A histidine flanked by two aspartates sits in a loop of the target, a beta/gamma crystallin, offering a ring that can both pack and hydrogen-bond. The binder facing it is a nanobody. All structures here are computed, and the binding outcomes are judged from those models rather than measured.

Target sequence: MLRQIGLTWAAALLATMPLAAQDIMDGAAFDAHVTGRTITFRTDTTDVYGVERYMPGRRVMWSSVEGICQYGVWFESKGDICFRYDHDPEHKCWTIYDEPGGIRGVYTTSPPYTVIYEVPDADTPLICNDLSS

Starting nanobody: EVQLVESGGGLVQPGGSLRLSCAASGGTSRLYLVGWFRQAPGKEREFVAAIYTSDGRTAYADSVKGRFTISADNSKNTAYLQMNSLKPEDTAVYYCAKPDPPFLTDWGQGTLVTVSS

A model of the two together, with the target as the first chain:
């Protein structure tokens, strides 16, 4: 009389992990993506957080409120894309992710660590009032 | 984190004047760009005036140009909005803000300005 106790362990590894293939953009990739464009950014709670124009020579114009523009440059530092605006000596750094539908930026310099998203095909105008001195 | 506190609102007759203050406290950042905004009941918030505090350059909404003057006192880390020749349509809650990235626009309670006879 043969007693067969066979427990067959079929371990089905179900990889239900979401596909989160997020590439951090370096300066060359960022330059290729943004230069010559005017990009609208949103947050989770704000449809138009700001608008930035990217010009040759890594130059930028930022506006988060119609009529007020800030001029500056961007550069790569330690895997981040950093911004220096002409009137503000503090560098403002973002980790930039390449995602379907555009870039996502995560602020890294200090709290709050704001998250912004590119709005595809946005038509938000960049309007700068002339400043008098 | 920098906090901005508005003050100086009140009730004033048409043609009167008020001076609003925007004082910064907390955090380590100085005010380099300060904007004034206002919101009347049932309307969207709108730009009023801005100043770059380092060199004094300013911008104004067309509706207030010539009547309102924005200024700053860097020693007090404070911006001011001098409002002259006030009209009933200037009635609103007035807010100051630092519109620089990465700040979420941190709208405080504001200061109420009522222009009425």
């Amino acid at each position: 009389m043969l007693r067969q106790i066979g427990l067959t362990w079929a371990a089905a590894l179900l990889a239900t992990m979401p596909l989160a293939a997020q590439d951090i953009m370096d300066g060359a990739a960022f330059d290729a993506h943004v230069t010559g464009r005017t990009i609208t950014f949103r947050t989770d709670t704000t449809d138009v957080y700001g608008v930035e124009r990217y010009m040759p020579g890594r130059r930028v114009m930022w506006s988060s409120v119609e009529g007020i523009c800030q001029y500056g440059v961007w550069f790569e530092s330690k895997g981040d894309i950093c911004f220096r605006y002409d009137h503000d000596p503090e560098h403002k750094c973002w980790t930039i992710y390449d995602e379907p539908g555009g870039i996502r930026g995560v602020y890294t310099t200090s709290p709050p660590y704001t998250v912004i998203y590119e709005v595809p095909d946005a038509d938000t105008p960049l309007i700068c009032n002339d400043l008098s001195s | 984190e920098v906090q901005l506190v508005e003050s100086g609102g009140g009730l004033v007759q048409p043609g009167g004047s008020l001076r609003l203050s925007c004082a910064a406290s907390g955090g380590t950042s100085r005010l380099y760009l300060v904007g004034w905004f206002r919101q009347a009941p049932g309307k969207e918030r709108e730009f009023v005036a801005a100043i770059y505090t380092s060199d004094g350059r300013t911008a104004y909404a067309d509706s207030v140009k010539g009547r309102f003057t924005i200024s700053a006192d860097n020693s007090k880390n404070t911006a001011y909005l001098q409002m002259n020749s006030l009209k009933p349509e200037d009635t609103a809650v007035y807010y100051c803000a630092k519109p620089d990235p990465p700040f979420l626009t941190d709208w405080g309670q504001g200061t109420l300005v009522t222009v009425s006879s």

Numbering runs sequentially along each chain, without an antibody scheme. That histidine, His87, initially meets the binder's Tyr32 in CDR1 and Tyr52 and Arg57 in CDR2. Binder Leu33, Phe37, Phe47 and Ala50 cover a hydrophobic patch at target Val65 and Ile68, while Pro101 and Pro102 in CDR3 lie against an aromatic cluster of target Trp62, Tyr85, Trp94 and Tyr107. Each variant is built on, and compared with, the best design so far, called the incumbent.

Relative to the starting design, R57S with P99I makes the nanobody a better predicted binder. Ser57 gives up the arginine's hydrogen bond to target His87, which binder Asp55 now engages instead. In CDR3, Ile99 trades the proline's backbone hydrogen bond to target Ser64 for contact with Val65 and Ile68, a plausible match of hydrophobic surfaces. Both edits are carried forward.

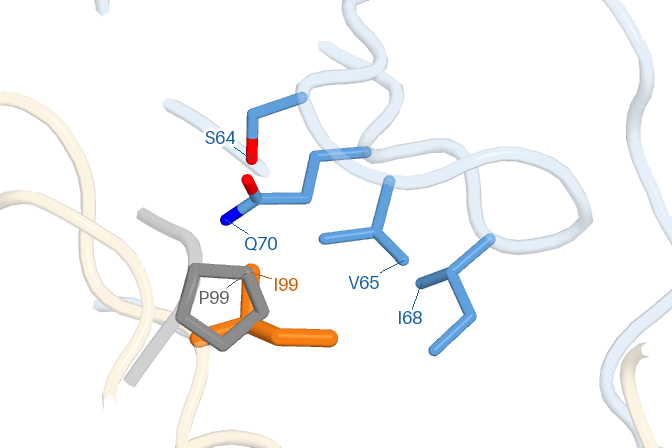
P99I beside target Ser64, Val65 and Ile68, with the old side chain gray, the new one orange and target residues blue. Dashes in these pictures mark polar contacts in a single prediction; the text follows the consensus of the predictions, so the two can differ.

The R30S and S57R changes hurt predicted binding. Arg30 in CDR1 only grazes target Asp88, so serine forfeits little direct contact. The restored Arg57 hydrogen-bonds to target His87 and the Leu131 backbone, but binder Phe47, Ala50 and Ala59 lose contacts with target Gly67, Ile68 and Asn129. The new bonds may not repay that lost packing, and the incumbent stays.

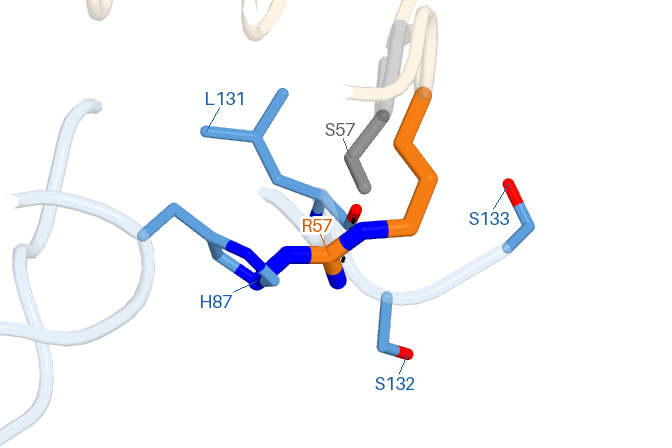
S57R with target His87, Leu131, Ser132 and Ser133.

The computed consequence of D100E with F103Y is weakened binding. Tyr103 enters the target's aromatic cluster, whereas the phenylalanine rests on Pro112. However, Glu100 lacks the aspartate's salt bridge to target Lys92, and binder Tyr32 lets go of the His87 loop. Gains in CDR3 seem to come at the expense of CDR1, and neither edit is kept.

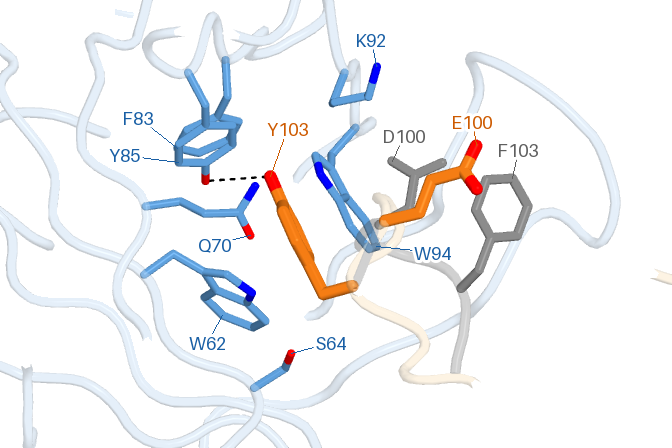
F103Y and D100E near target Trp62, Tyr85, Lys92 and Trp94, with the old binder laid onto the new pose.

The variant carrying S57R and I99V is a predicted regression from the incumbent. Arg57 lies against target Leu131 instead of Ser132, and the shorter Val99 reaches target Ile68 but no longer Val65. Thinner coverage of the hydrophobic patch could contribute, though the arginine's share cannot be separated. Both edits are dropped.

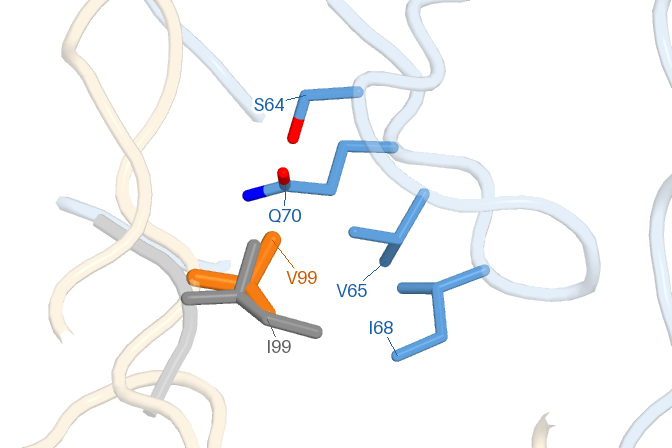
I99V beside target Ser64, Val65, Ile68 and Gln70.

If Y32F, G56L and F103M are made, the nanobody is expected to bind worse. Without the tyrosine hydroxyl, Phe32 loses the hydrogen bond to the backbone of target Asp86 and slides from His87 toward Pro89. Leu56 in CDR2 finds no lasting partner, and Met103 touches target Tyr107 in place of Pro112. Any of these could matter, and the incumbent stands.

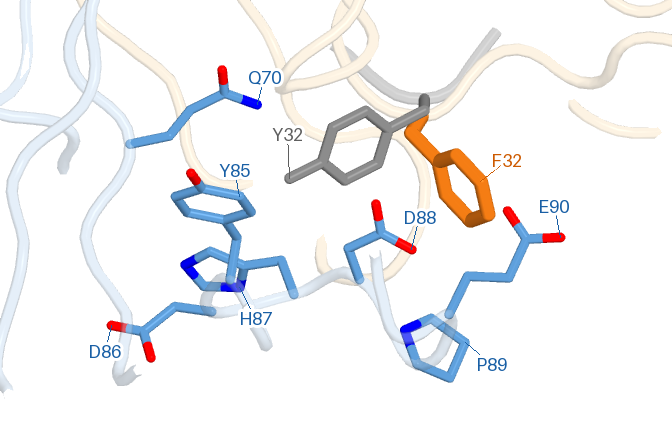
Y32F against the target stretch from Tyr85 to Glu90.

For the Y52R and P102L variant, predicted affinity falls. Arg52 keeps the tyrosine's partners and hydrogen-bonds to target His87, but binder Asp55 loses its own bond there. Leu102 leaves target Trp94 and Tyr107 for Lys92, whose salt bridge to binder Asp100 disappears. The edits appear to displace useful interactions, and neither is retained.

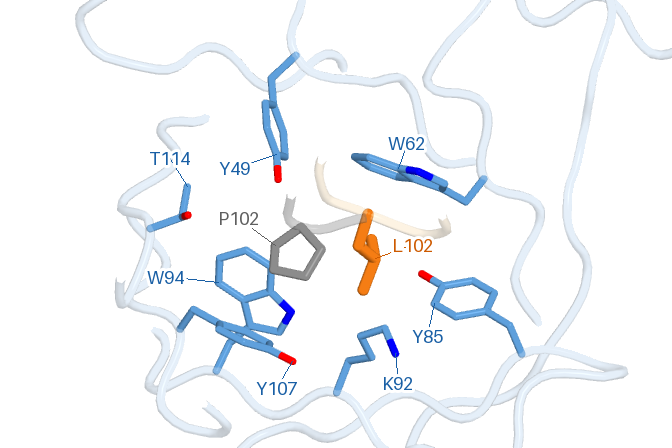
P102L among target Tyr49, Lys92, Trp94 and Tyr107.

Relative to the incumbent, Y32W, S54R, D55E and L104K together make a poorer binder in the models. Trp32 touches target His87 and Pro89 but lacks the tyrosine's bond to the Asp86 backbone. Glu55 preserves the hydrogen bond to His87, while Arg54 and Lys104 merely brush the target. The added positive charges find no salt bridge that might offset the loss, and the set is discarded.

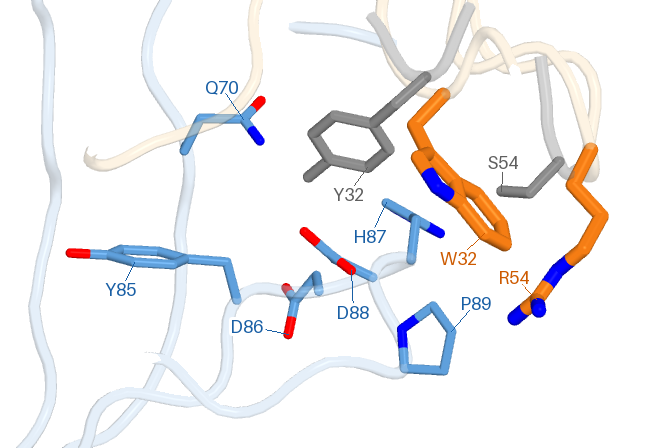
Y32W and S54R around target Asp86, His87, Asp88 and Pro89.

The combined D55E, G56V, P102S and T105Q change hurts modelled binding. Ser102 hydrogen-bonds to target Tyr107 but gives up the proline's contact with Trp94 and its backbone bond to Tyr49. Glu55 still holds target His87, though binder Tyr32 slips off it, and Val56 and Gln105 add little. A small polar residue at 102 may cover the aromatic surface poorly. The incumbent remains.

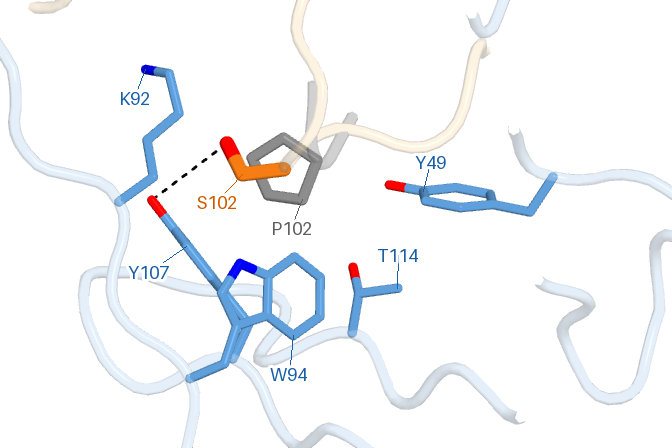
P102S with target Tyr49, Lys92, Trp94 and Tyr107.

The predicted consequence of D55S, S57R and I99F is weaker binding. Ser55 maintains a hydrogen bond to target His87, Phe99 still meets target Val65 and Ile68, and Arg57 only skims the surface. Binder Phe47, Ala50 and Ala59 shed the same contacts as with R30S and S57R, suggesting that added bulk disturbs the neighbouring fit. Nothing is carried forward.

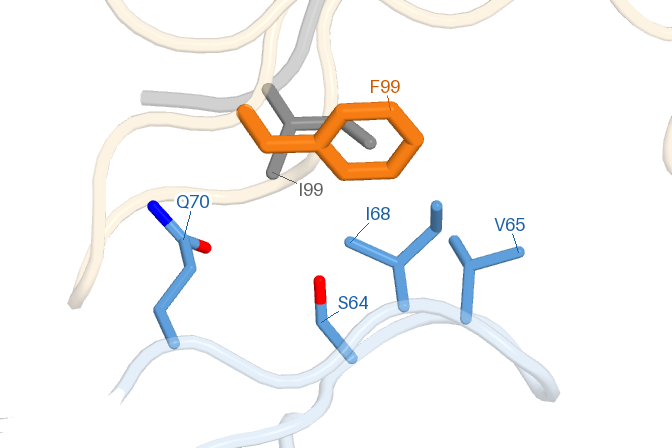
I99F beside target Ser64, Val65, Ile68 and Gln70.

The variant with G35M, Y52V, D55S and S57Y is a large predicted regression. No reliable binding pose emerges, so contacts cannot explain the result. In the incumbent, which stays, Gly35 lies close to target Ile68, and the three CDR2 residues between them engage target His87, Leu131 and Ser132.

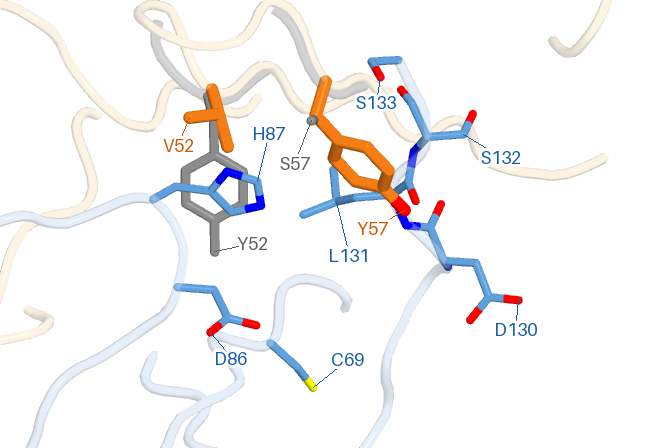
S57Y and Y52V near target His87, Leu131 and Ser132, with the variant laid onto the earlier design's pose.

If A50F, Y52M, D55L and F103L are made, the nanobody is expected to bind far worse. Again its placement is too uncertain to read contacts from. Phenylalanine might crowd target Ile68 where Ala50 fits, and a leucine side chain cannot reproduce Asp55's hydrogen bond to target His87, but these are chemical conjectures. The edits are dropped.

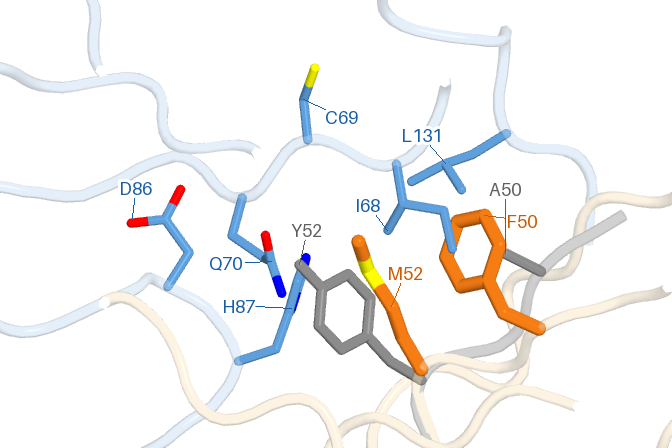
Y52M and A50F with target Ile68, His87 and Leu131.

For the Y32I, S54Q, P102R and F103W variant, predicted affinity rises. Arg102 keeps the backbone bond to target Tyr49, extends along Trp62, Phe83, Tyr85 and Trp94, and forms a salt bridge with target Glu52. Arginine suits such a site because its flat, charged tip can lie against rings while pairing with an acid. Trp103 adds target Tyr107 to the Pro112 contact, Ile32 still meets target His87 and Asp88, and Gln54 has no steady partner. The lost bond from binder Tyr32 to target Asp86 is evidently dispensable here. All four edits enter the new incumbent, with none isolated as the cause.

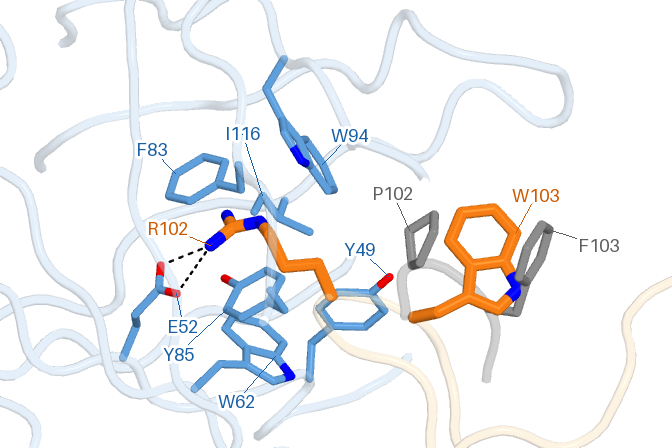
P102R and F103W among target Tyr49, Glu52, Trp62, Phe83, Tyr85 and Trp94.

Relative to this incumbent, I32G, T58A, R102P and W103P make a much poorer predicted binder. Gly32 loses the target's His87 loop, and Ala58 loses the backbone pairing with target Ser132. The prolines touch target Trp94, Tyr107 and Pro112 but leave much of the aromatic cluster uncovered and the salt bridge broken. Loosening all three binding loops at once probably explains the size of the drop. None of the edits is kept.

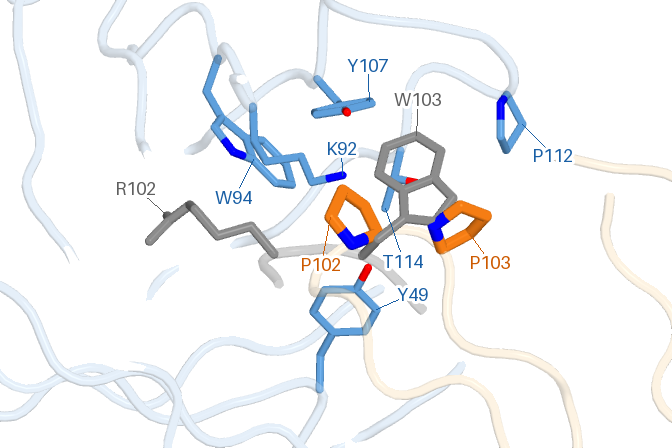
R102P and W103P near target Trp94, Tyr107 and Pro112, with the old binder laid onto the new pose.

The L33M, Y52H and S57G changes badly hurt predicted binding. Met33 adds contact with target Ile68, but His52 no longer reaches target Leu131. Gly57 scarcely meets that leucine and loses the serine's contact with target Ser132 and hydrogen bond to Ser133. A looser hold on the target's C-terminal tail is a likely cost, and the incumbent stays.

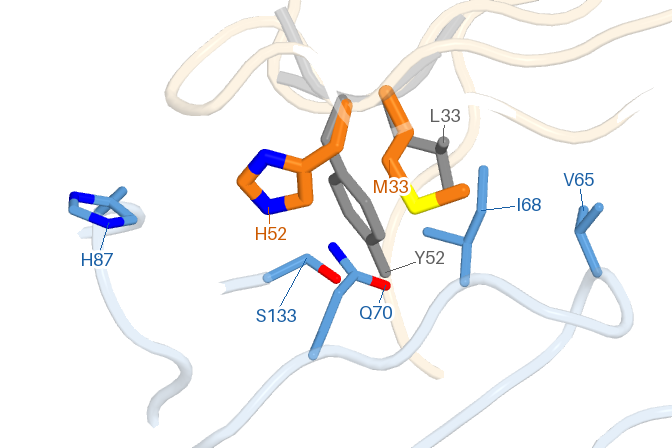
Y52H and L33M near target Ile68, Gln70 and His87, with the old binder laid onto the new pose.

The computed consequence of I32F, S57A and T58A is strengthened binding. The edited positions hardly explain it: Phe32 retains only target Asp88, and Ala57 makes glancing contacts. Ala58 this time preserves the backbone pairing with target Ser132, so that bond does not require threonine. Elsewhere, binder Leu33, Phe37 and Ala50 all gain contact with target Ile68, hinting at better seating on the hydrophobic patch. This variant becomes the incumbent.

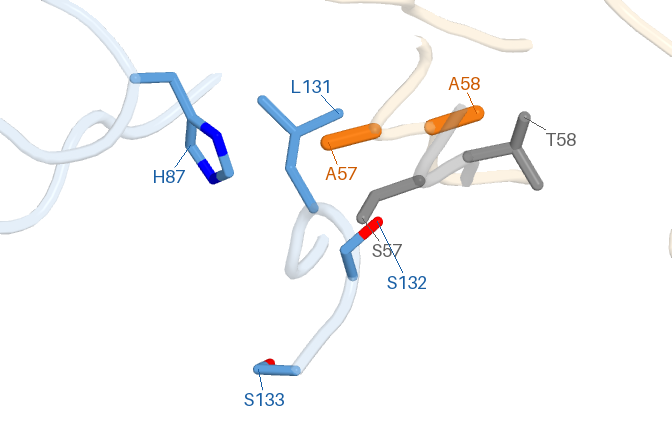
S57A and T58A beside target His87, Leu131, Ser132 and Ser133.

The variant with L33N, I99V and R102P is a large predicted regression. Asn33 hydrogen-bonds to target Gln70 but abandons Ile68, although Val99 touches both Val65 and Ile68. In the incumbent, Arg102 now bonds to the backbone of target Ser110 and Pro112, and proline loses those bonds. The pose shifts, and binder Trp103 parts from target Tyr49 and Trp62, so the damage seems to spread beyond the edited sites. The edits are not retained.

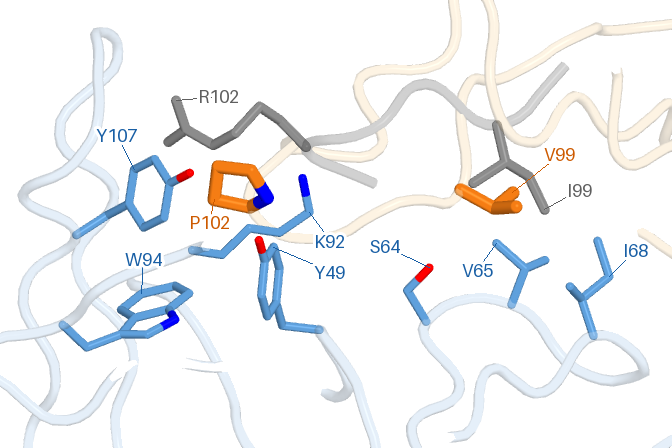
R102P and I99V with target Tyr49, Val65, Ile68, Trp94 and Tyr107.

The best design overall carries Y32F, S54Q, R57A, T58A, P99I, P102R and F103W. It is predicted to bind far better than the start, with a confidently modelled interface.

Final sequence: EVQLVESGGGLVQPGGSLRLSCAASGGTSRLFLVGWFRQAPGKEREFVAAIYTQDGAAAYADSVKGRFTISADNSKNTAYLQMNSLKPEDTAVYYCAKIDPRWLTDWGQGTLVTVSS

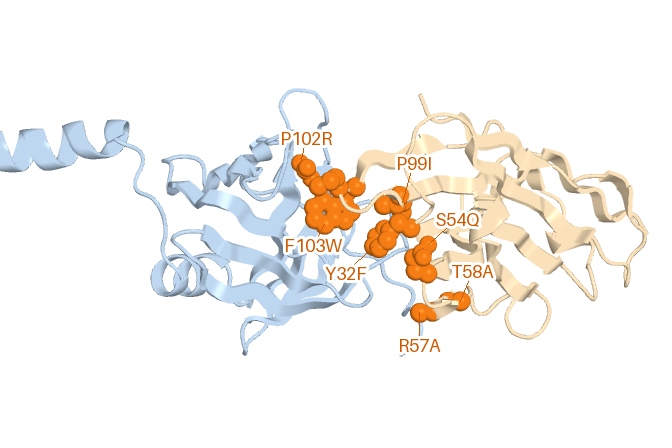
The whole final complex, with the target pale blue, the binder pale orange and side chains that differ from the start as orange spheres.

The predictions favor a binder that holds several parts of this target together, though every variant combines edits, so individual preferences remain inferences. Target Val65 and Ile68 call for hydrophobic cover, supplied by binder Leu33, Phe37, Phe47, Trp107, a small Ala50 and a branched Ile99. The target's aromatic cluster suits large CDR3 side chains: tryptophan at 103 for packing, and arginine at 102, whose side-chain partners vary between models while its backbone bond to target Tyr49 persists.

Around target His87 and the tail, the favored binder has Tyr52 spanning His87 and Leu131, a hydrogen-bonding side chain at 55, a small residue such as alanine or serine at 57, and the backbone of 58 paired with target Ser132. A sizeable hydrophobic residue at binder position 32 rests against target Asp88.

The models disfavor combinations that replace binder Tyr52, return arginine to 57, make position 33 polar or put proline back at 102. They also caution against gaining a hydrogen bond at the cost of packing elsewhere.